# Mutating an antibody Fv against a bacterial thioredoxin-like fold domain-containing protein

Target: MKIKVLGTGCAKCDQLERDVINCLAEMDVAADVEKVKDINKIMDYKVMLTPALVINDKVKVSGKAPKKTEIEKLIKEELS

Starting heavy and light chains, each numbered sequentially: VH: QVQLQQSGAELARPGASVKLSCKASGYTSTRLNVQWLKQRPGQGLEWIGAILTSIDETKFTQKFKDKATLTADKSSTTAYMQLSSLASEDSAVYYCARRVPGYGSGEYWGQGTTLTVSS VL: QAVVTQESALTTSPGETVTLTCRSSTGAITSSIWANWVQEKPDHLFTGLIGGTSNRFPGVPARFSGSLIGDKAALIITGAQTEDEAIYFCALKEGILSVFGGGTKLTVL

Here is the predicted structure of the unmutated complex.
Amino acid sequence: MKIKVLGTGCAKCDQLERDVINCLAEMDVAADVEKVKDINKIMDYKVMLTPALVINDKVKVSGKAPKKTEIEKLIKEELS
Amino acid sequence: QVQLQQSGAELARPGASVKLSCKASGYTSTRLNVQWLKQRPGQGLEWIGAILTSIDETKFTQKFKDKATLTADKSSTTAYMQLSSLASEDSAVYYCARRVPGYGSGEYWGQGTTLTVSS
Amino acid sequence: QAVVTQESALTTSPGETVTLTCRSSTGAITSSIWANWVQEKPDHLFTGLIGGTSNRFPGVPARFSGSLIGDKAALIITGAQTEDEAIYFCALKEGILSVFGGGTKLTVL
């Protein structure tokens, strides 16, 4: 599982990255977490708004920092 | 202080079933995420599977998918593993282990339960 | 299913640095795979040391560290002590699934 947090350094983007890492630790689920700040790389995902959450190359959320319970649900969707 | 107390040694006949328990204490979280492992004499550890009550998921190594059933009782903070259709190769020591998040985090192991399957 | 391979035995001396390795039959260990390290001492005493490849659990001595080195995961004991004589298991975790290695018997003379 590869998780990417897209954002150019905003506070919401940093919080989303921390929340994802904490969710993985609490769930006991191993995954790669990368924060993507390079605008050219962000544009390759064709997202309209940041922060964005990408799991296994699928854009899960764009334009908001989801709550921890939503993050857990999105991670669970990609475990099957 | 986190402790995992496993049920006592089991003796079973081939074809029977057994249910092993793993009680967590010393930590008050309602999250009960438990993994189970098998160790035969002179062998390394085999990961059987895990029950993650935090997200309602259960996963097994393919070898154990039809052998083991994992359940949990959050109110008693006890996890269970049932082994079915017992055979001689199921004779082993079985461990439970739990990851505890947050302050005081770590990985805690039970003392093991010895299962002997004999005719 | 992956096979996880560790050295069967290593010998070191007090004060020396020793590196235990862990490799997967499926190829290089990528960042999506977490290596966990567990110590087994006599009387079946298991202690978790490292989770998430490099994260030392609270209470674990600072001489233990974990990392990826080349294609493998590594447990590094910097300044080994006599009480470090034990069996060390590597577990490679991907998602929820985990695979254990055969363990490395570390002898400290």

All structures and effects described here were obtained by computation, not by experiment.

1. Binding after heavy N33K and K59N with light E94D and G95D was predicted to be much weaker. In the parent, light G95 in CDR-L3 made a backbone-to-backbone hydrogen bond with target A30, while the other three residues only grazed the target. The new aspartate may have been unwelcome near an acidic surface, but the mutant could not be placed reliably, so the cause remained unknown.

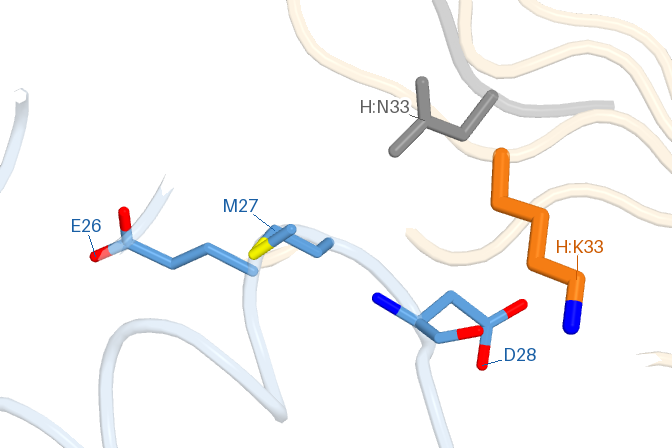
Heavy N33K, laid onto the parent's pose near target E26, M27 and D28, with the old side chain gray, the new one orange and target residues blue. Only one of the repeated predictions is pictured each time, with dashes for its possible hydrogen bonds; only those that persist from model to model count as bonds in the text.

2. When heavy N33K and P101V and light S32Q and G95L were introduced, the modelled complex was weaker. Heavy P101 in CDR-H3 had rested against target E26, light S32 in CDR-L1 had hydrogen-bonded to the backbone of target M1, and light G95 had paired with target A30. Larger side chains might have disturbed these contacts, but again there was no trustworthy pose to inspect.

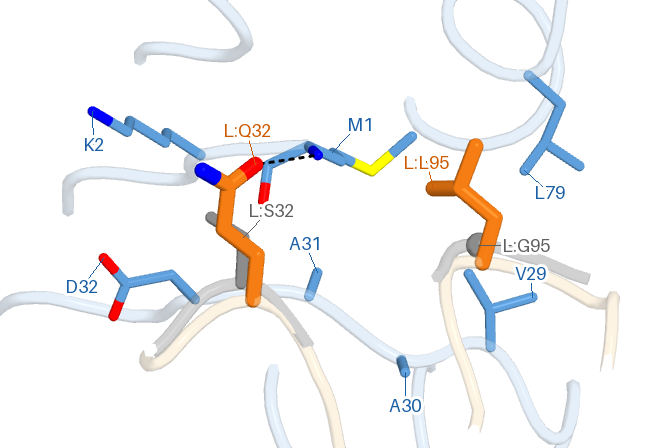
Light S32Q and G95L near target M1, A30 and D32.

3. The binder bearing heavy I55D and R99A and light S31W and K93N was predicted to stick far worse than the parent. Heavy I55 in CDR-H2 had lain against target M27, heavy R99 and light K93 against target D28, and light S31 had hydrogen-bonded to target D32. Removing positive charges beside an aspartate and making a hydrophobic contact acidic were plausible costs, although the mutant's binding mode was unresolved.

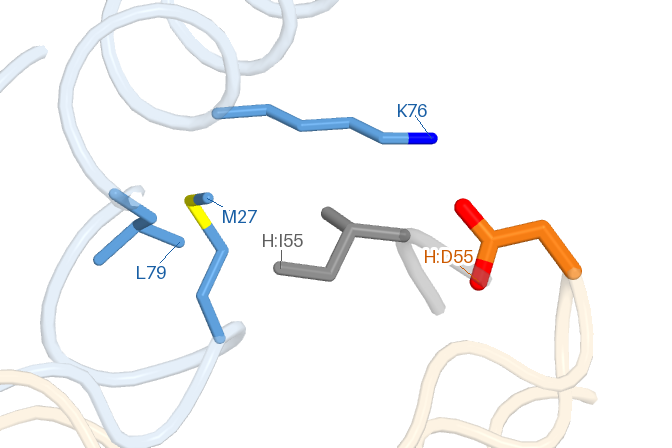
Heavy I55D, laid onto the parent's pose near target M27, K76 and L79.

4. Heavy E57F and G104I, applied to the parent, yielded a much tighter predicted binder. In CDR-H2, heavy E57 had leaned on target K76; the phenylalanine reached target L79 as well, a good partner for a nonpolar ring. Heavy position 104 made no stable contact before or after, so any effect was probably through the shape of CDR-H3. Heavy I55 left target M27, but heavy R99 and S105 engaged target A25, and light N36 hydrogen-bonded to target D28. Both mutations were carried forward, their separate contributions unknown.

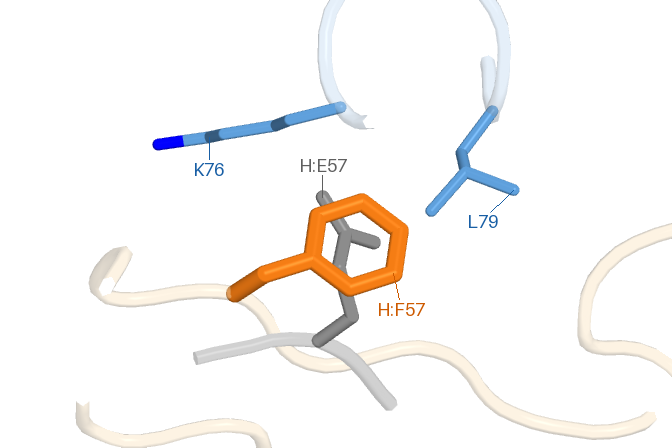
Heavy E57F beside target K76 and L79.

5. Consider heavy N33D, F57R, R99S and Y103F. Together they greatly hurt predicted binding. In the parent, heavy N33 hydrogen-bonded to the backbone of target E26, heavy R99 formed a salt bridge with target D28, and heavy Y103 skimmed target N22. Heavy F57R put a positive charge where the ring had met target K76 and L79, a likely mismatch, but no dependable pose emerged to confirm it.

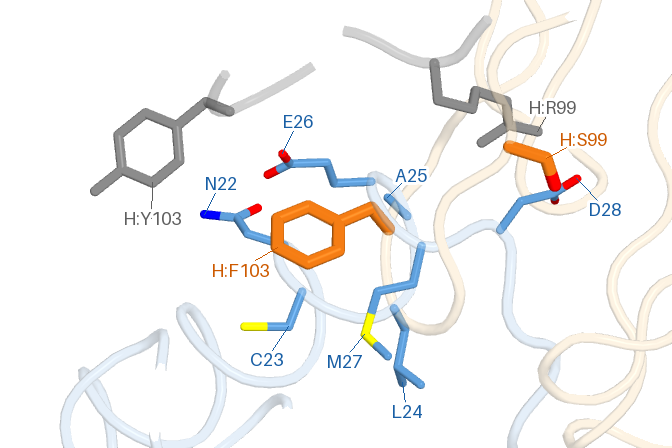
Heavy Y103F and R99S, laid onto the parent's pose along target N22 to D28.

6. Binding after heavy I55T and Y103K was computed to be much weaker. Threonine still touched target K76, but lost the isoleucine's backbone hydrogen bond to it and the packing against target E72. Heavy K103 made no lasting contact. Heavy N33 replaced heavy L52 against target M27, and heavy S105 left target A25. A small polar residue at heavy 55 probably covered this helical surface poorly.

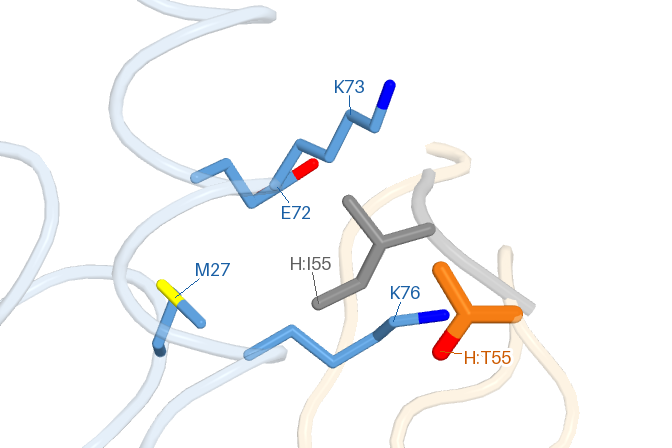
Heavy I55T among target M27, E72 and K76.

7. When light S31T and W34F were introduced, the predicted complex was weaker. Threonine preserved the serine's contacts with target D32. Light W34, also in CDR-L1, had covered target L24, V29 and A30 and hydrogen-bonded to the backbone of target A31. Phenylalanine, which has no ring donor, only packed against target A30 and A31. The missing bond was a likely cost, along with those lost from heavy R99 to target A25 and light N36 to target D28.

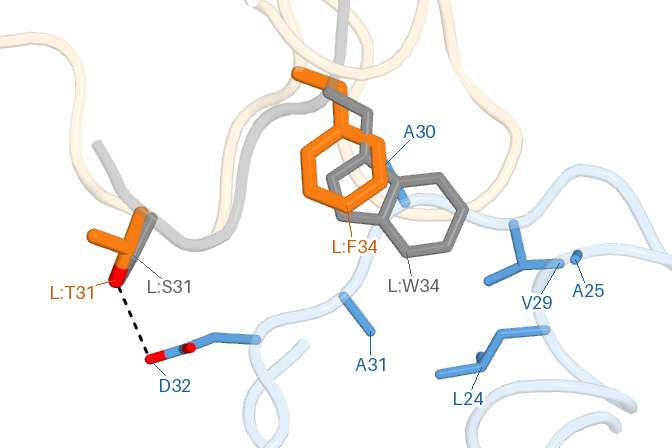
Light W34F and S31T near target V29, A30, A31 and D32.

8. The binder bearing heavy R99S and light W34H, G95Q and I96V was predicted to stick better than the parent. Light Q95 kept the backbone pairing with target A30, packed against target M1 and L79, and hydrogen-bonded to target S80. Light H34, though smaller than tryptophan, retained the bond to target A31. Heavy K59 also reached the backbone of target S80. These gains apparently outweighed losing the heavy R99 salt bridge to target D28, the packing of light I96 on target V29, and that of heavy I55 and F57 on target K76. All four mutations entered the parent.

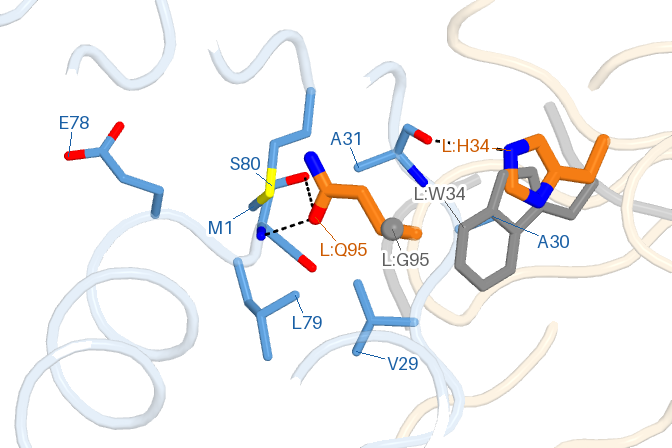
Light G95Q and W34H near target M1, A30, A31, L79 and S80.

9. Heavy L52H and F57I with light S31Q and K93R yielded a looser predicted binder. Heavy H52 gained a hydrogen bond to the backbone of target M27, but heavy I57 scarcely reached target L79, and light Q31 lost the hydrogen bond to target D32. Light R93 kept the lysine's salt bridge to target D28 but not its packing on target A30. Preserving charge and adding a bond seemingly did not make up for the poorer fit.

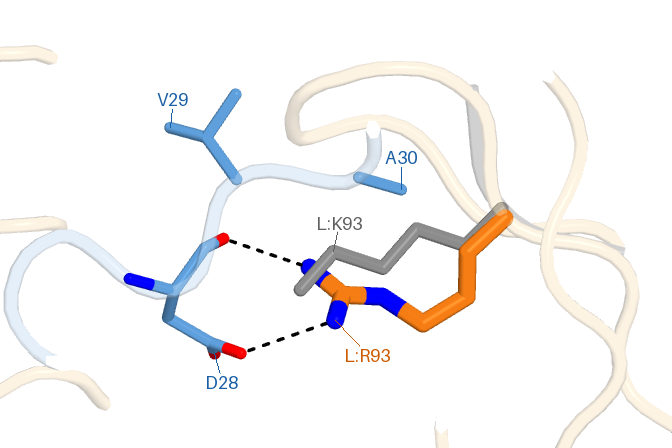
Light K93R beside target D28, V29 and A30.

10. Take heavy R31M, I55L and D56V with light S32A. They hurt predicted binding. In CDR-H1, heavy M31 packed against target E26 and M27 but lacked the arginine's hydrogen bond to the E26 backbone. Heavy L55 exchanged packing on target E72 for K76, and heavy 56 stayed peripheral. Light A32, without a hydroxyl, lost the bond to target M1. The added nonpolar contact apparently did not repay the lost polar ones.

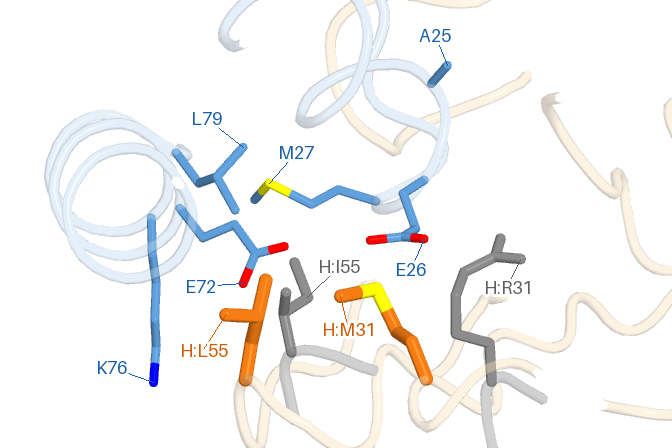
Heavy I55L and R31M near target E26, M27, E72 and K76.

11. Binding after heavy F57I and light Q95E was modelled as weaker. Heavy I57 lay against target K76 instead of L79. Light E95 reproduced all the glutamine's contacts, but brought a negative charge to the end of the target chain, near target E78. Either the lost ring contact or that charge could have been responsible.

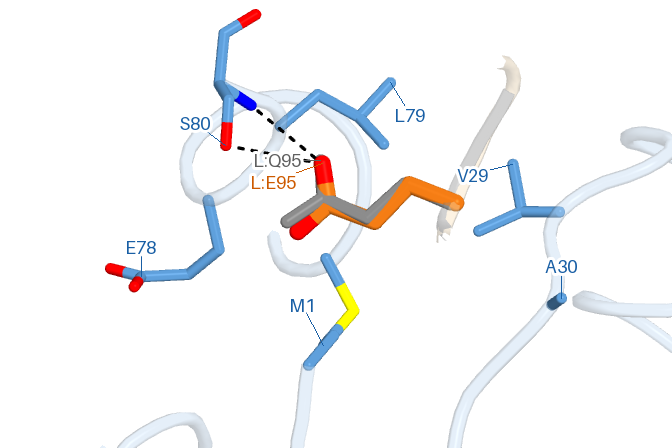
Light Q95E near target M1, A30, E78, L79 and S80.

12. When heavy F57Y and P101Q and light S32K and K93V were introduced, the computed complex was far weaker. Heavy Y57 stayed on target L79 and added a hydrogen bond to target S80. However, heavy Q101 gave up the proline's packing on target A25 and E26, and light K32 lost the bond to target M1. Light V93 still touched target A30 but could form neither the salt bridge nor the hydrogen bond to target D28. A new backbone bond from heavy Y103 to that aspartate was apparently no substitute.

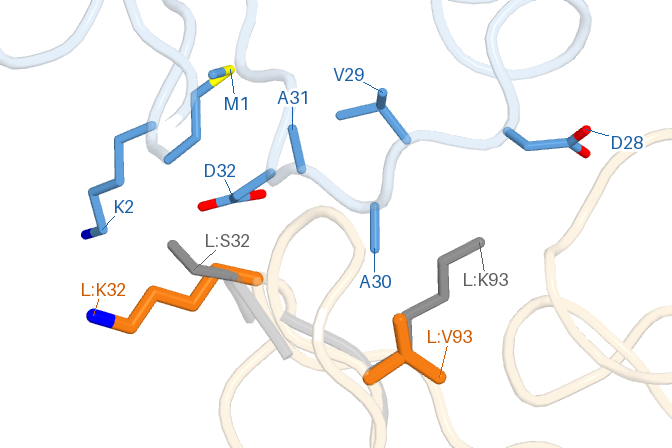
Light S32K and K93V near target M1, D28, A30 and D32.

13. The binder bearing heavy R31P, S54E, F57M and P101R was expected to stick much worse than the parent. Heavy E54 formed a salt bridge with target K68, but sat close to target E26 and E72, where like charges probably repelled it. Heavy P31 and R101 both lost their hold on target E26, while heavy M57 kept contact with target L79. A new salt bridge thus had to be judged together with its neighbouring charges.

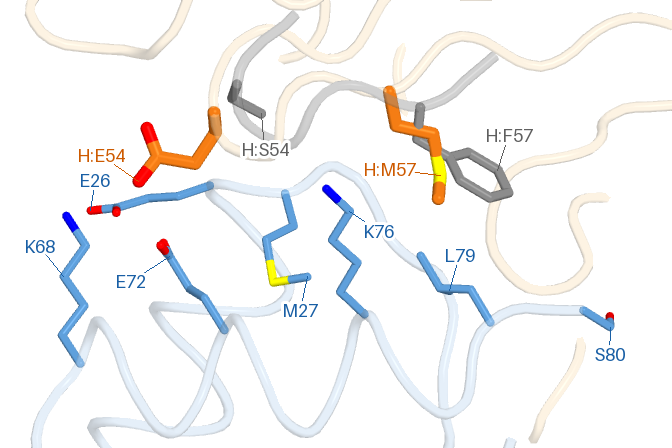
Heavy S54E and F57M near target E26, K68, E72 and L79.

14. Heavy I55N and K59N with light H34Y and E94V yielded a far looser predicted binder. Light Y34 retained the hydrogen bond to target A31, and light 94 had little contact to lose. The clearer damage lay in CDR-H2: heavy N55 lost the packing on target M27 and E72 and the backbone bond to target K76, and heavy N59 no longer reached target S80. As with threonine, a small polar residue seemed unsuited to heavy 55.

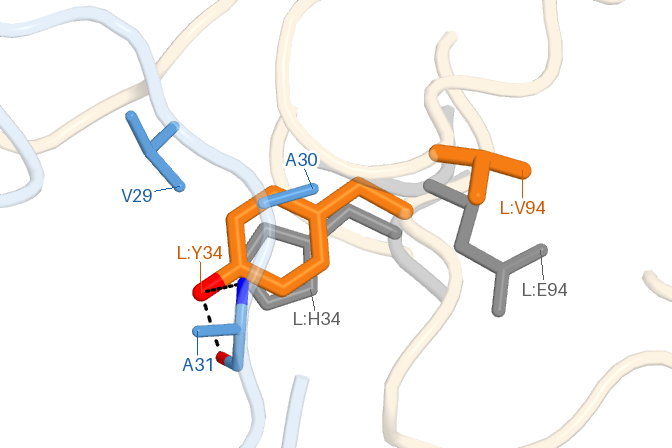
Light H34Y and E94V near target V29, A30 and A31.

15. Consider heavy L52Y and light V96P. They severely hurt predicted binding. Heavy L52 had only brushed target M27 and D28, and light V96 target V29 and L79, so lost contacts explained little. Tyrosine might have crowded the interface, or proline bent CDR-L3 next to light Q95, but the mutant's pose was too uncertain to tell.

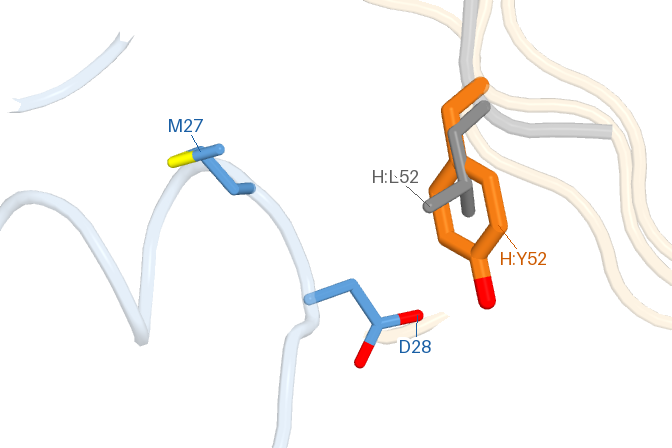
Heavy L52Y, laid onto the parent's pose beside target M27 and D28.

16. Binding after heavy I55Y and F57L with light S32R and H34Y was predicted to be much weaker. Heavy Y55, heavy L57 and light Y34 kept their predecessors' contacts, and heavy S99 gained a hydrogen bond to target D28. In CDR-L1, however, light R32 lost the bond to target M1, and light S31 stopped packing against target D32. These changes did not readily explain so large a decline.

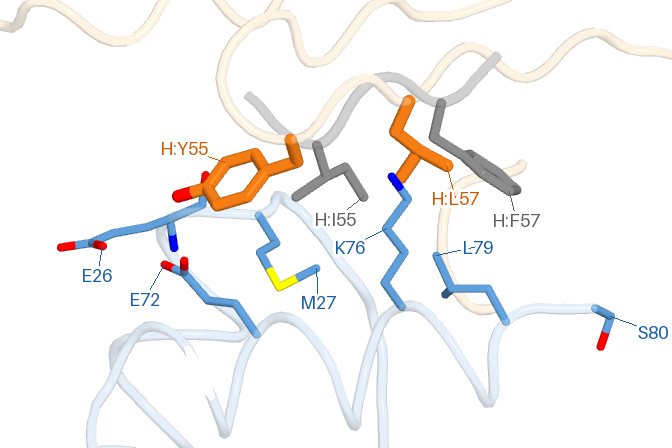
Heavy I55Y and F57L near target M27, E72, K76 and L79.

17. When heavy S54G and I55M and light S32G and K93R were introduced, the modelled complex was far weaker. Heavy M55 left target E72 for K76, and light R93 again lost the packing on target A30. Light G32 traded the bond to target M1 for one to D32. Heavy P101 came off target E26, and light S31 no longer packed on target D32. The glycines may also have made their loops more flexible and costlier to order.

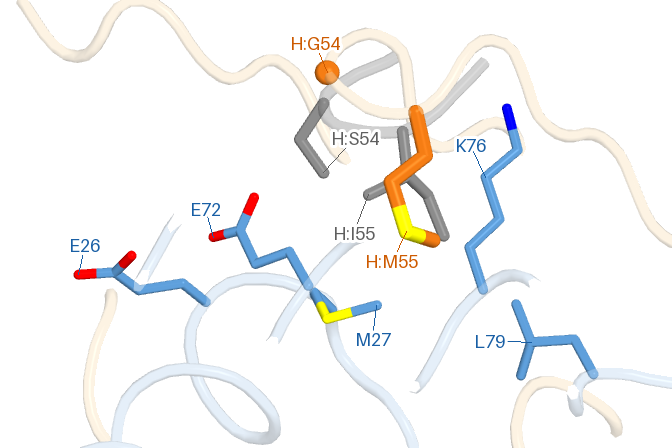
Heavy I55M and S54G near target M27, E72 and K76.

18. The binder bearing heavy R31D, I55F and D56L and light S31P was predicted to stick about as well as the parent. Heavy F55 spread across target M27, E72, K76 and L79 and kept the backbone bond to K76, while heavy 56 remained marginal. Heavy D31 lost contact with target E26, and light P31 lost the hydrogen bond to target D32. The broader packing may have offset those losses. The parent was retained.

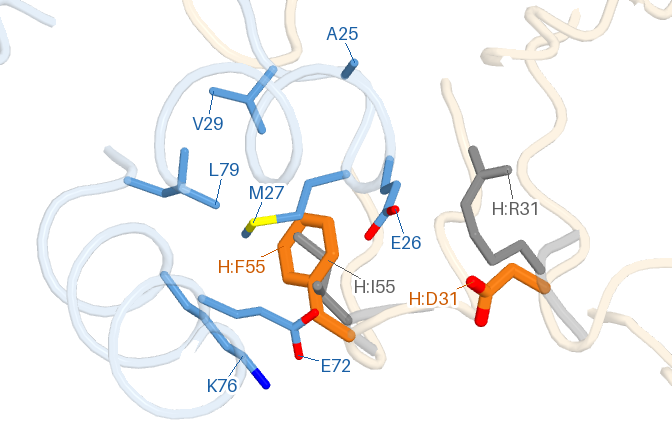
Heavy I55F and R31D near target E26, M27, E72, K76 and L79.

The best design was mutant 8, with heavy E57F, R99S and G104I and light W34H, G95Q and I96V. It had a confidently modelled interface and was predicted to bind far better than the starting design.

Final sequences: VH: QVQLQQSGAELARPGASVKLSCKASGYTSTRLNVQWLKQRPGQGLEWIGAILTSIDFTKFTQKFKDKATLTADKSSTTAYMQLSSLASEDSAVYYCARSVPGYISGEYWGQGTTLTVSS VL: QAVVTQESALTTSPGETVTLTCRSSTGAITSSIHANWVQEKPDHLFTGLIGGTSNRFPGVPARFSGSLIGDKAALIITGAQTEDEAIYFCALKEQVLSVFGGGTKLTVL

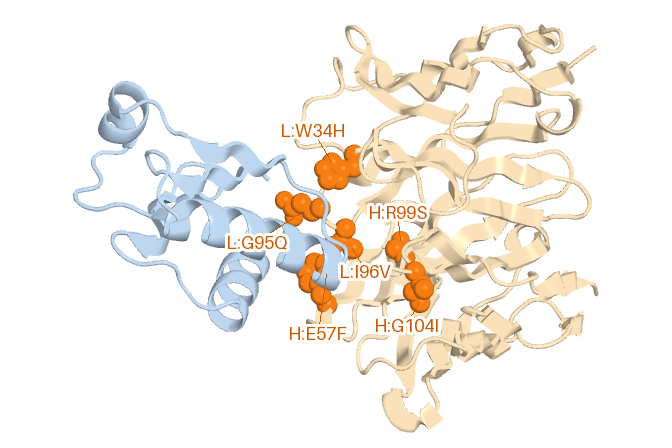
The whole final complex, with the target pale blue, the binder pale orange and side chains that differ from the start as orange spheres.

Because mutations always came in groups, the preference at each position remained an inference. On the heavy chain, the predictions favored nonpolar cover for target M27, E72, K76 and L79: isoleucine or possibly phenylalanine at 55, and phenylalanine at 57. Heavy R31 and P101 held the helix at target E26, and heavy K59 reached target S80.

On the light chain, they favored hydrogen bonds to the target's exposed backbone: serine at 32 for target M1, a ring with a donor such as histidine at 34 for target A31, and neutral glutamine at 95 for target A30 and S80. Light K93 supplied both a positive charge for target D28 and packing for target A30, while light S31 offered a hydroxyl to target D32.

The predictions argued against small polar residues at heavy 55, an acid at heavy 54 or light 95, and replacing heavy P101, light S32 or light K93. Above all, they favored keeping packing and hydrogen bonds together, since a new bond often failed to compensate for contacts lost elsewhere.